Biochemist: How does an antibody grip a surface where aromatic and aliphatic side chains sit among acids and bases? Covering the greasy parts risks burying charges without partners. That is the problem at this site on a KTSC domain-containing protein from Fusobacterium.

The target sequence is: MDNIFLKNLDSELLKHLEYIPDKNILVVTFQNNNEYLYENVTSEIFETLKTAKSNPLYEYSYGKCFHRLIRSFPDVYIFHKIG

The starting Fv is: VH: QVQLQESGPGLVKPSETLSLTCTVSGGSVGSEGVALGWIRQPPGKGLEWIGSIIPDGITVYNPSLKSRVTISVDTSKNQFSLKMNSMTAADTAVYYCARVGVTSSSSRRSSEYKNRRYWGQGTLVTVSS VL: QSALTQPPSVSGAPGQRVAISCTGSSANTGQLLYVHWYQQLPRTAPKLLIYGKDKRPSGVPDRFSGSQSGTSASLVITGLQPEDEADYFCQSLDPKLVMKVFGTGTKVTVL

Co-folded model of the target and the binder:
Amino acid sequence: MDNIFLKNLDSELLKHLEYIPDKNILVVTFQNNNEYLYENVTSEIFETLKTAKSNPLYEYSYGKCFHRLIRSFPDVYIFHKIG
Amino acid sequence: QVQLQESGPGLVKPSETLSLTCTVSGGSVGSEGVALGWIRQPPGKGLEWIGSIIPDGITVYNPSLKSRVTISVDTSKNQFSLKMNSMTAADTAVYYCARVGVTSSSSRRSSEYKNRRYWGQGTLVTVSS
Amino acid sequence: QSALTQPPSVSGAPGQRVAISCTGSSANTGQLLYVHWYQQLPRTAPKLLIYGKDKRPSGVPDRFSGSQSGTSASLVITGLQPEDEADYFCQSLDPKLVMKVFGTGTKVTVL
């Protein structure tokens, strides 16, 4: 499966997303250029984040979706700072 | 070593508000990569997740409880709290606070922190006249 | 009212193997996200036993093991010992409801 790379997101928090479906890995570049790797991110979870701008549940926000869906569960989405 | 301790009343009257506080020692409530949560267990029954808060103030609640629950954090006191409105006999339970997640920034030993889950001892809250 | 289904009890003699199932509802999730297992001794807080479906924290004996496939997870205790008599429950994440979900709990009795 091909990796998916979304750059220059319309978000005050998130700058780039790279998704590696074969490994369930999400790499997040924040607007401050810090880079984090998140494990255990399934395609369903990534699709929810990818489409956050059209989802009223997350107030049409990538940042709110990322926080509520992923950062709130650090015992599921294991993270590593990589840059 | 992180330790958590619940405090608050053991008895609450029906329709009133439960207020519990969890005091954290040996670690910060504001640490990057942690989530602070509340879980309850009715006597002789299973566990129910109430909700959690992360250091940025973002909360996530069990949808069945969301309308009457507020979780907050006080970083100056190294505490986080639960308020639950409109208590009934069905809310009688042991209430636990918990802290989960990684407490390190970029350590090569981040795997050691991944398996750390800290629970308080629990406090019984009885809802009765 | 999301809950993961576990058998109410299992039993075994010392030295035997017991297994505890944890099953998600197809109506809720279709698949379980990374299951954790907790041991709860009488009148104590739950203690993490298995995380991320099959990983043991430091200090947990290797006679405890976990596995997961699809909508089901399993905790296996080999070489059952008297101190293993406790309640065991699984925990997962429901990503649609955005909530943690616990299993109904299993009492392990050592005969």
């Amino acid at each position: 499966m091909d990796n998916i790379f979304l750059k220059n997101l319309d978000s005050e928090l998130l700058k780039h997303l790279e998704y590696i479906p074969d490994k369930n890995i999400l790499v997040v570049t924040f607007q401050n250029n810090n880079e984090y790797l998140y494990e255990n991110v399934t395609s369903e979870i990534f699709e929810t984040l990818k489409t956050a701008k059209s989802n009223p549940l997350y107030e049409y926000s990538y940042g709110k979706c990322f926080h509520r869906l992923i950062r709130s569960f650090p015992d599921v989405y294991i993270f590593h700072k990589i840059g | 070593q992180v330790q958590l301790q619940e405090s608050g009343p053991g008895l609450v009257k029906p329709s009133e508000t439960l207020s519990l506080t969890c005091t954290v020692s040996g670690g910060s409530v504001g640490s990057e990569g942690v989530a602070l949560g509340w879980i309850r267990q009715p006597p002789g029954k299973g566990l129910e997740w109430i909700g959690s808060i992360i250091p940025d103030g973002i909360t996530v609640y069990n949808p069945s409880l969301k309308s009457r629950v507020t979780i907050s954090v006080d970083t100056s006191k190294n505490q986080f709290s639960l308020k639950m409105n409109s208590m009934t006999a069905a809310d009688t339970a042991v209430y636990y606070c918990a802290r989960v997640g990684v407490t390190s920034s970029s350590s090569r030993r981040s795997s050691e922190y991944k398996n750390r889950r800290y629970w308080g001892q629990g406090t019984l809250v009885t809802v009765s006249s | 009212q999301s809950a993961l289904t576990q058998p109410p009890s299992v039993s075994g003699a010392p030295g035997q193997r017991v297994a505890i199932s944890c099953t998600g509802s197809s109506a809720n999730t279709g698949q379980l996200l990374y299951v954790h297992w907790y041991q709860q001794l009488p009148r104590t807080a739950p203690k993490l036993l298995i995380y991320g479906k099959d990983k043991r924290p430091s200090g947990v004996p290797d006679r405890f093991s976990g596995s997961q496939s699809g909508t089901s997870a399993s905790l296996v205790i080999t070489g059952l010992q008297p101190e293993d008599e406790a309640d065991y429950f699984c925990q997962s994440l429901d990503p649609k409801l955005v909530m943690k979900v616990f299993g109904t709990g299993t009492k392990v009795t050592v005969l």

Structural biologist: It has to match both shape and charge across helices, strands and loops. Every structure and binding change here is a computational prediction, not an observation. Numbering is sequential along each chain; antibody residues carry VH or VL, and unmarked residues belong to the target.

Biochemist: With the starting Fv as the baseline, what does VH p.Ile58Leu do?

Structural biologist: It underperforms in silico. In CDR-H2, VH Ile58 rests against the helical His67, and leucine reaches Arg68 as well. The contacts don't explain the loss, though moving a branch point can change how an equally greasy side chain fits.

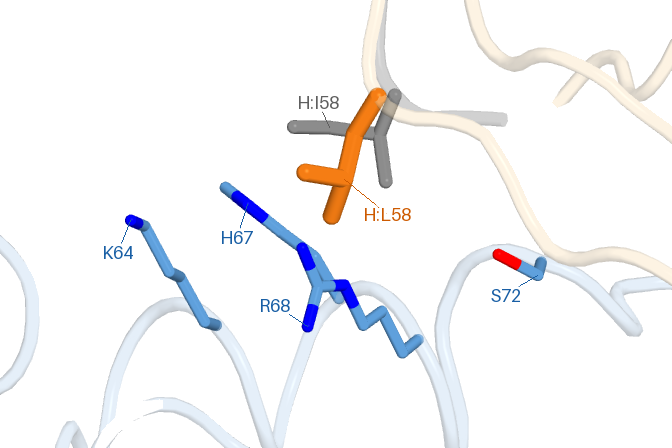
VH p.Ile58Leu near Lys64, His67, Arg68 and Ser72, with the old side chain gray, the new one orange and target residues blue. In every panel, a dashed line is a polar contact in that particular model; the text goes by what most predictions agree on, which may be fewer bonds.

Biochemist: And VH p.Glu32Tyr/p.Ile54Val/p.Ile58Ser/p.Gly101Ser?

Structural biologist: That mutant is predicted to impair binding. In CDR-H1, VH Glu32 hydrogen-bonds to Tyr36; tyrosine instead lies against Tyr36, Arg71 and Phe79 and bonds to Tyr38. But VH Val54 only grazes Arg71 and Ser72, where isoleucine packs, and VH Val60 loses Arg68. VH Ser58 keeps His67, while VH Ser101 makes no lasting contact. Thinner packing along the helix may outweigh the gains, but no substitution can be singled out.

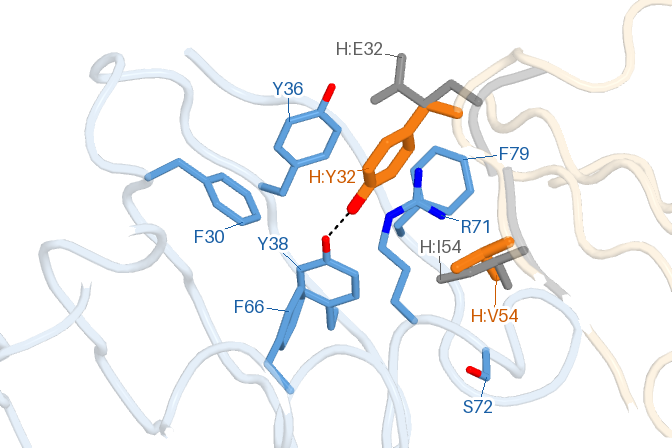
VH p.Glu32Tyr/p.Ile54Val, with target residues including Tyr36, Tyr38, Arg71, Ser72 and Phe79.

Biochemist: What about VH p.Gly33Asn/p.Ile58Val/p.Val60Phe with VL p.Tyr34Ser?

Structural biologist: It is far less likely to bind, by the model, and the pose changes. VH Phe60 meets His67, Arg71 and Ser72 in place of Arg68, and VH Asn33 reaches His80 and the Lys81 backbone. VH Val58 loses its packing on His67, and VL Ser34 its packing on Asn40. The bulky ring might displace the antibody, although any of these changes could contribute.

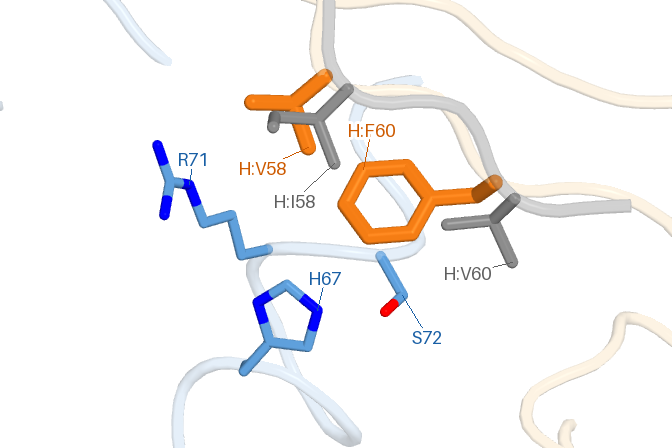
VH p.Ile58Val/p.Val60Phe near His67, Arg71 and Ser72, with the old binder laid onto the new pose.

Biochemist: How does VH p.Gly57Glu fare?

Structural biologist: It underperforms badly in silico, and the model cannot place the antibody with confidence. VH Gly57 has no stable target contact, but its neighbour VH Asp56 forms a salt bridge with Arg71. Glycine may permit a backbone turn that CDR-H2 needs.

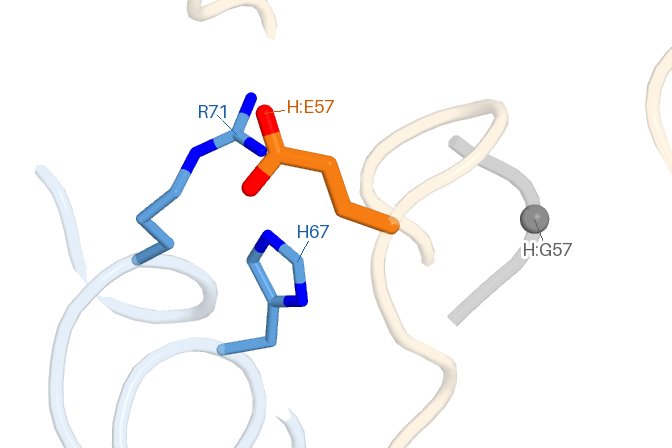
VH p.Gly57Glu laid onto the earlier pose, near His67 and Arg71.

Biochemist: What happens with VH p.Ala35Ser?

Structural biologist: Predicted binding is essentially unchanged, so the baseline stays. This CDR-H1 residue sits against Pro74 either way, and serine adds a hydrogen bond to the Ser72 backbone. That bond perhaps just repays the cost of taking the hydroxyl out of water.

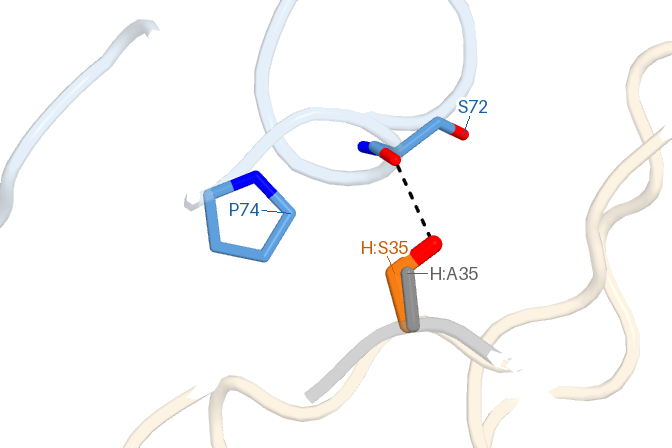
VH p.Ala35Ser beside Ser72 and Pro74.

Biochemist: And VH p.Val100Lys, in CDR-H3?

Structural biologist: The model predicts sharply impaired binding. Valine and lysine both lie against Asp75, but lysine forms no salt bridge. Asp75 already pairs with VH Arg117 and VL Lys100, so another cation may be crowded in without a partner.

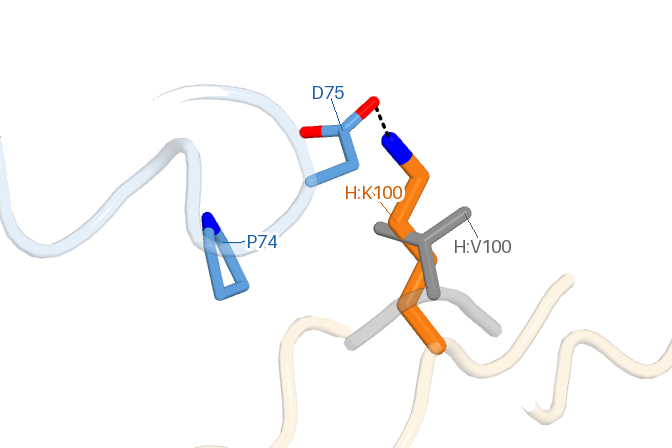
VH p.Val100Lys beside Pro74 and Asp75.

Biochemist: What of VH p.Gly33Leu/p.Ile54Thr with VL p.Tyr34Arg/p.Leu93Gly?

Structural biologist: By the model, it is less likely to bind. VL Arg34 keeps Asn40 and adds a salt bridge to Glu39, and VH Leu33 settles against Phe79. However, VL Leu93 in CDR-L3 covers Phe73, Val76 and Tyr77, whereas glycine merely brushes Val76. VH Thr54 loses Ser72, and the salt bridges from VH Asp56 to Arg71 and VH Arg117 to Asp75 disappear. The peripheral gains plausibly cannot replace those central contacts.

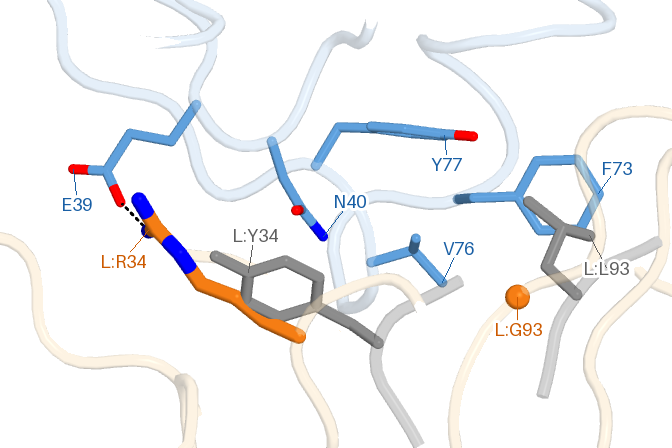
VL p.Tyr34Arg/p.Leu93Gly with Glu39, Asn40, Phe73, Val76 and Tyr77.

Biochemist: Does VH p.Val34Ile change anything?

Structural biologist: It performs about like the baseline in silico and is not kept. Both side chains only skim Pro74, so the extra carbon seems to find nothing to cover.

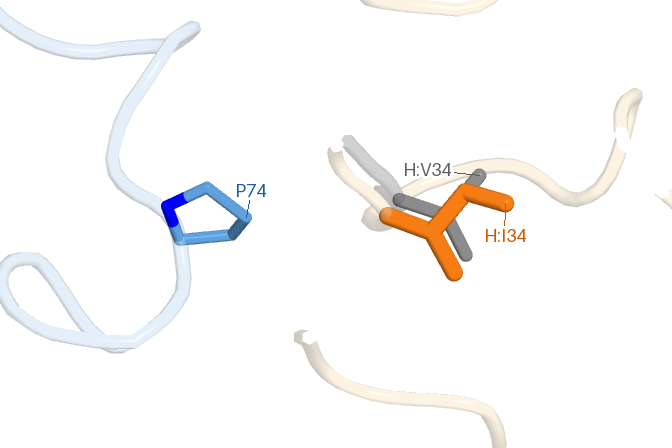
VH p.Val34Ile near Pro74.

Biochemist: What does VL p.Pro95Trp do?

Structural biologist: It is predicted to improve binding and becomes the baseline. In CDR-L3, proline contacts Ile45, while tryptophan spreads across both Glu44 and Ile45. The broad indole probably buries more of that helix, including the aliphatic stem of the glutamate.

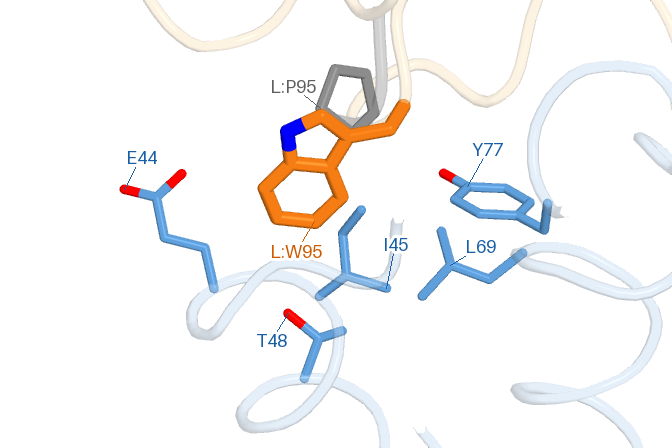
VL p.Pro95Trp with Glu44, Ile45, Thr48, Leu69 and Tyr77.

Biochemist: On that background, how about VH p.Arg116Glu with VL p.Lys100Arg?

Structural biologist: The pair outperforms the baseline in silico, and both carry forward. Like lysine, VL Arg100 lies on Phe73 and pairs with Asp75; its flat guanidinium may suit a ring and a carboxylate together. VH residue 116 has no steady contact before or after, but could influence CDR-H3 shape or charge. Nearby, VH Val102 gains Pro74 and Asp75, while VH Val100 loses Pro74. The credit cannot be divided between the substitutions.

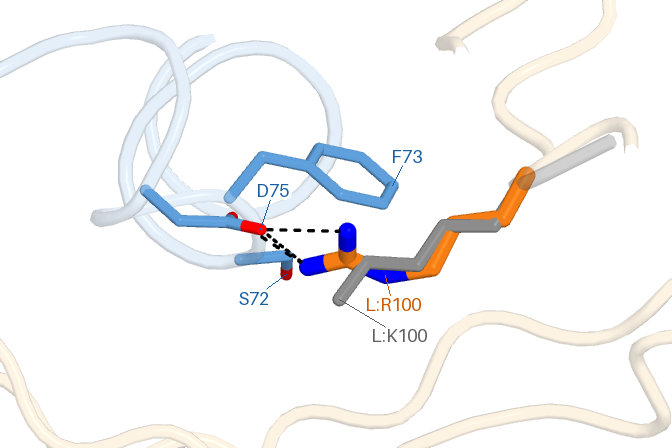
VL p.Lys100Arg with Ser72, Phe73 and Asp75.

Biochemist: And VH p.Ser104Asn/p.Tyr113Trp with VL p.Gln31Val/p.Tyr34Gly?

Structural biologist: Predicted binding holds roughly level, and the baseline stands. In the baseline, VH Ser104 hydrogen-bonds to His80 and the Phe79 backbone, VH Tyr113 touches Ile78, and VL Tyr34 engages Asn40 and Ile78. None of their replacements holds a contact, and VL residue 31 has none either way. These edge contacts may be dispensable, or their loss may be offset, perhaps by VH Ile54 gaining His67.

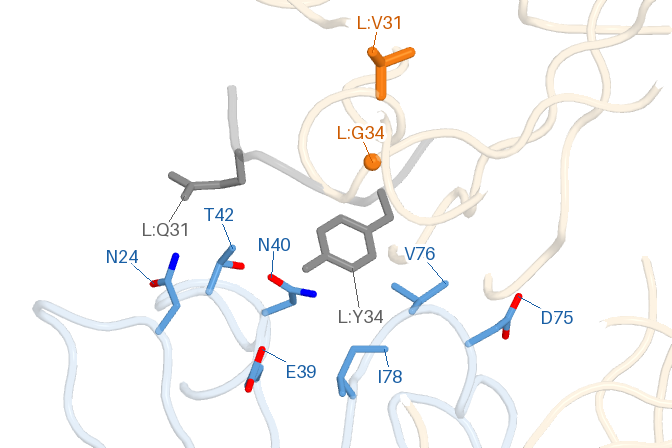
VL p.Gln31Val/p.Tyr34Gly, with target residues including Glu39, Asn40 and Ile78.

Biochemist: What about VH p.Val60Asp?

Structural biologist: That mutant is much less likely to bind, by the model. In this baseline, VH Val60 nestles against Arg68, Ser72 and Phe73. Aspartate retains only Phe73 and makes no salt bridge with Arg68. An unpaired carboxylate beside an aromatic ring is probably a costly replacement for nonpolar packing.

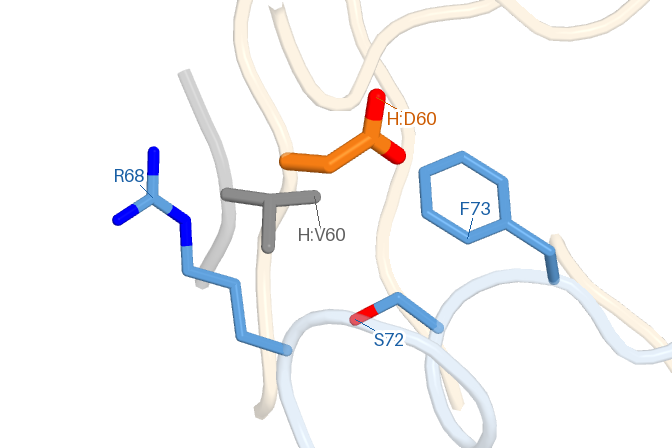
VH p.Val60Asp with Arg68, Ser72 and Phe73.

Biochemist: How does VH p.Gly33Ser do?

Structural biologist: It makes no appreciable difference in silico, so it is not adopted. Serine, like glycine, hardly reaches Pro74 and Phe79. The neighbouring VH Glu32 trades Tyr36 for a backbone hydrogen bond to Arg71, and VH Val102 trades Pro74 for Ile78, apparently even exchanges.

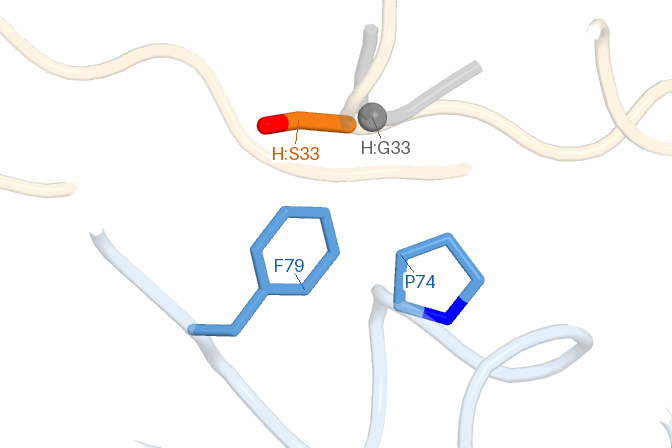
VH p.Gly33Ser near Pro74 and Phe79.

Biochemist: And VH p.Gly33Ser/p.Ser111Arg/p.Tyr113Trp with VL p.Thr29Ile?

Structural biologist: This combination is predicted to improve binding, and the whole set enters the baseline. VH Trp113 in CDR-H3 covers Ile78 and His80, extending tyrosine's contact with Ile78. VH Arg111 loses serine's faint touch on Glu39. VL residue 29 stays clear of the target, though nearby VL Leu32 gains Asn24 and Asn40.

VH Ser33 still only skims the surface and is neutral alone, suggesting that the other substitutions matter. The larger ring is a plausible contributor, but it makes no stable contact in the earlier mutant containing it, so context seems important.

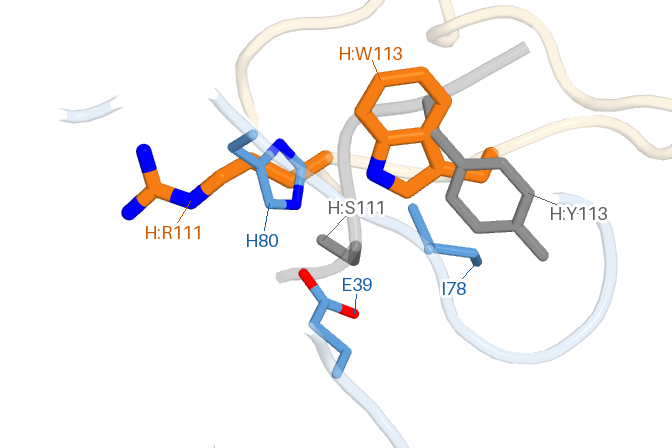
VH p.Ser111Arg/p.Tyr113Trp with Glu39, Ile78 and His80.

Biochemist: What happens with VH p.Ile54Gly/p.Asp56Tyr and VL p.Leu93Phe/p.Arg100Gly?

Structural biologist: It underperforms severely in silico, with no reliable pose. The substitutions remove the side chains that bridge to Arg71 and Asp75, strip VH Ile54 from the helix, and put a ring where VL Leu93 fits against Phe73, Val76 and Tyr77. Disturbing both chains' anchors together is a likely cause, though their shares are unknown.

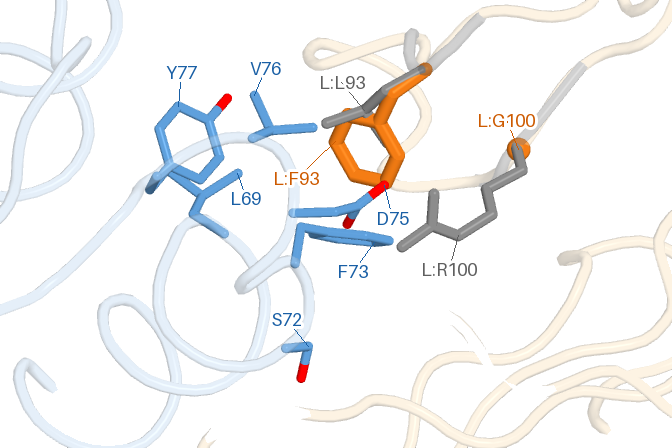
VL p.Leu93Phe/p.Arg100Gly laid onto the earlier pose, with target residues including Phe73, Asp75, Val76 and Tyr77.

Biochemist: Which design comes out best overall?

Structural biologist: The one carrying VH p.Gly33Ser/p.Ser111Arg/p.Tyr113Trp/p.Arg116Glu and VL p.Thr29Ile/p.Pro95Trp/p.Lys100Arg. It far outperforms the starting Fv in silico, with a confidently predicted interface.

Its sequence is: VH: QVQLQESGPGLVKPSETLSLTCTVSGGSVGSESVALGWIRQPPGKGLEWIGSIIPDGITVYNPSLKSRVTISVDTSKNQFSLKMNSMTAADTAVYYCARVGVTSSSSRRSREWKNERYWGQGTLVTVSS VL: QSALTQPPSVSGAPGQRVAISCTGSSANIGQLLYVHWYQQLPRTAPKLLIYGKDKRPSGVPDRFSGSQSGTSASLVITGLQPEDEADYFCQSLDWKLVMRVFGTGTKVTVL

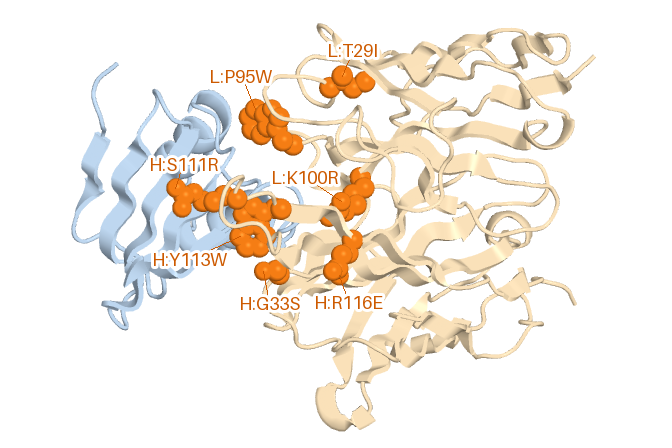
The final complex, with the target pale blue, the binder pale orange and side chains that differ from the start as orange spheres.

Biochemist: So what does this target want from a binder?

Structural biologist: The predictions favor nonpolar cover for the loop from Phe73 to Tyr77 and the helix before it, with paired charges alongside. VL Leu93 and VL Val98 cover Phe73, while VH Ile54, VH Ile58 and VH Val60 supply branched aliphatic side chains along the helix. Arg71 takes an acid, VH Asp56, and Asp75 takes the bases VH Arg117 and VL Arg100.

Around that core, the model favors tryptophan at VL 95 against Glu44 and Ile45, the clearest individual gain, and more tentatively at VH 113 against Ile78 and His80. Modest changes at VH 33 to 35 are tolerated. It favors keeping VH Gly57, and avoiding aspartate at VH 60, lysine at VH 100, and combinations that give up central packing or salt bridges for extra contacts at the rim.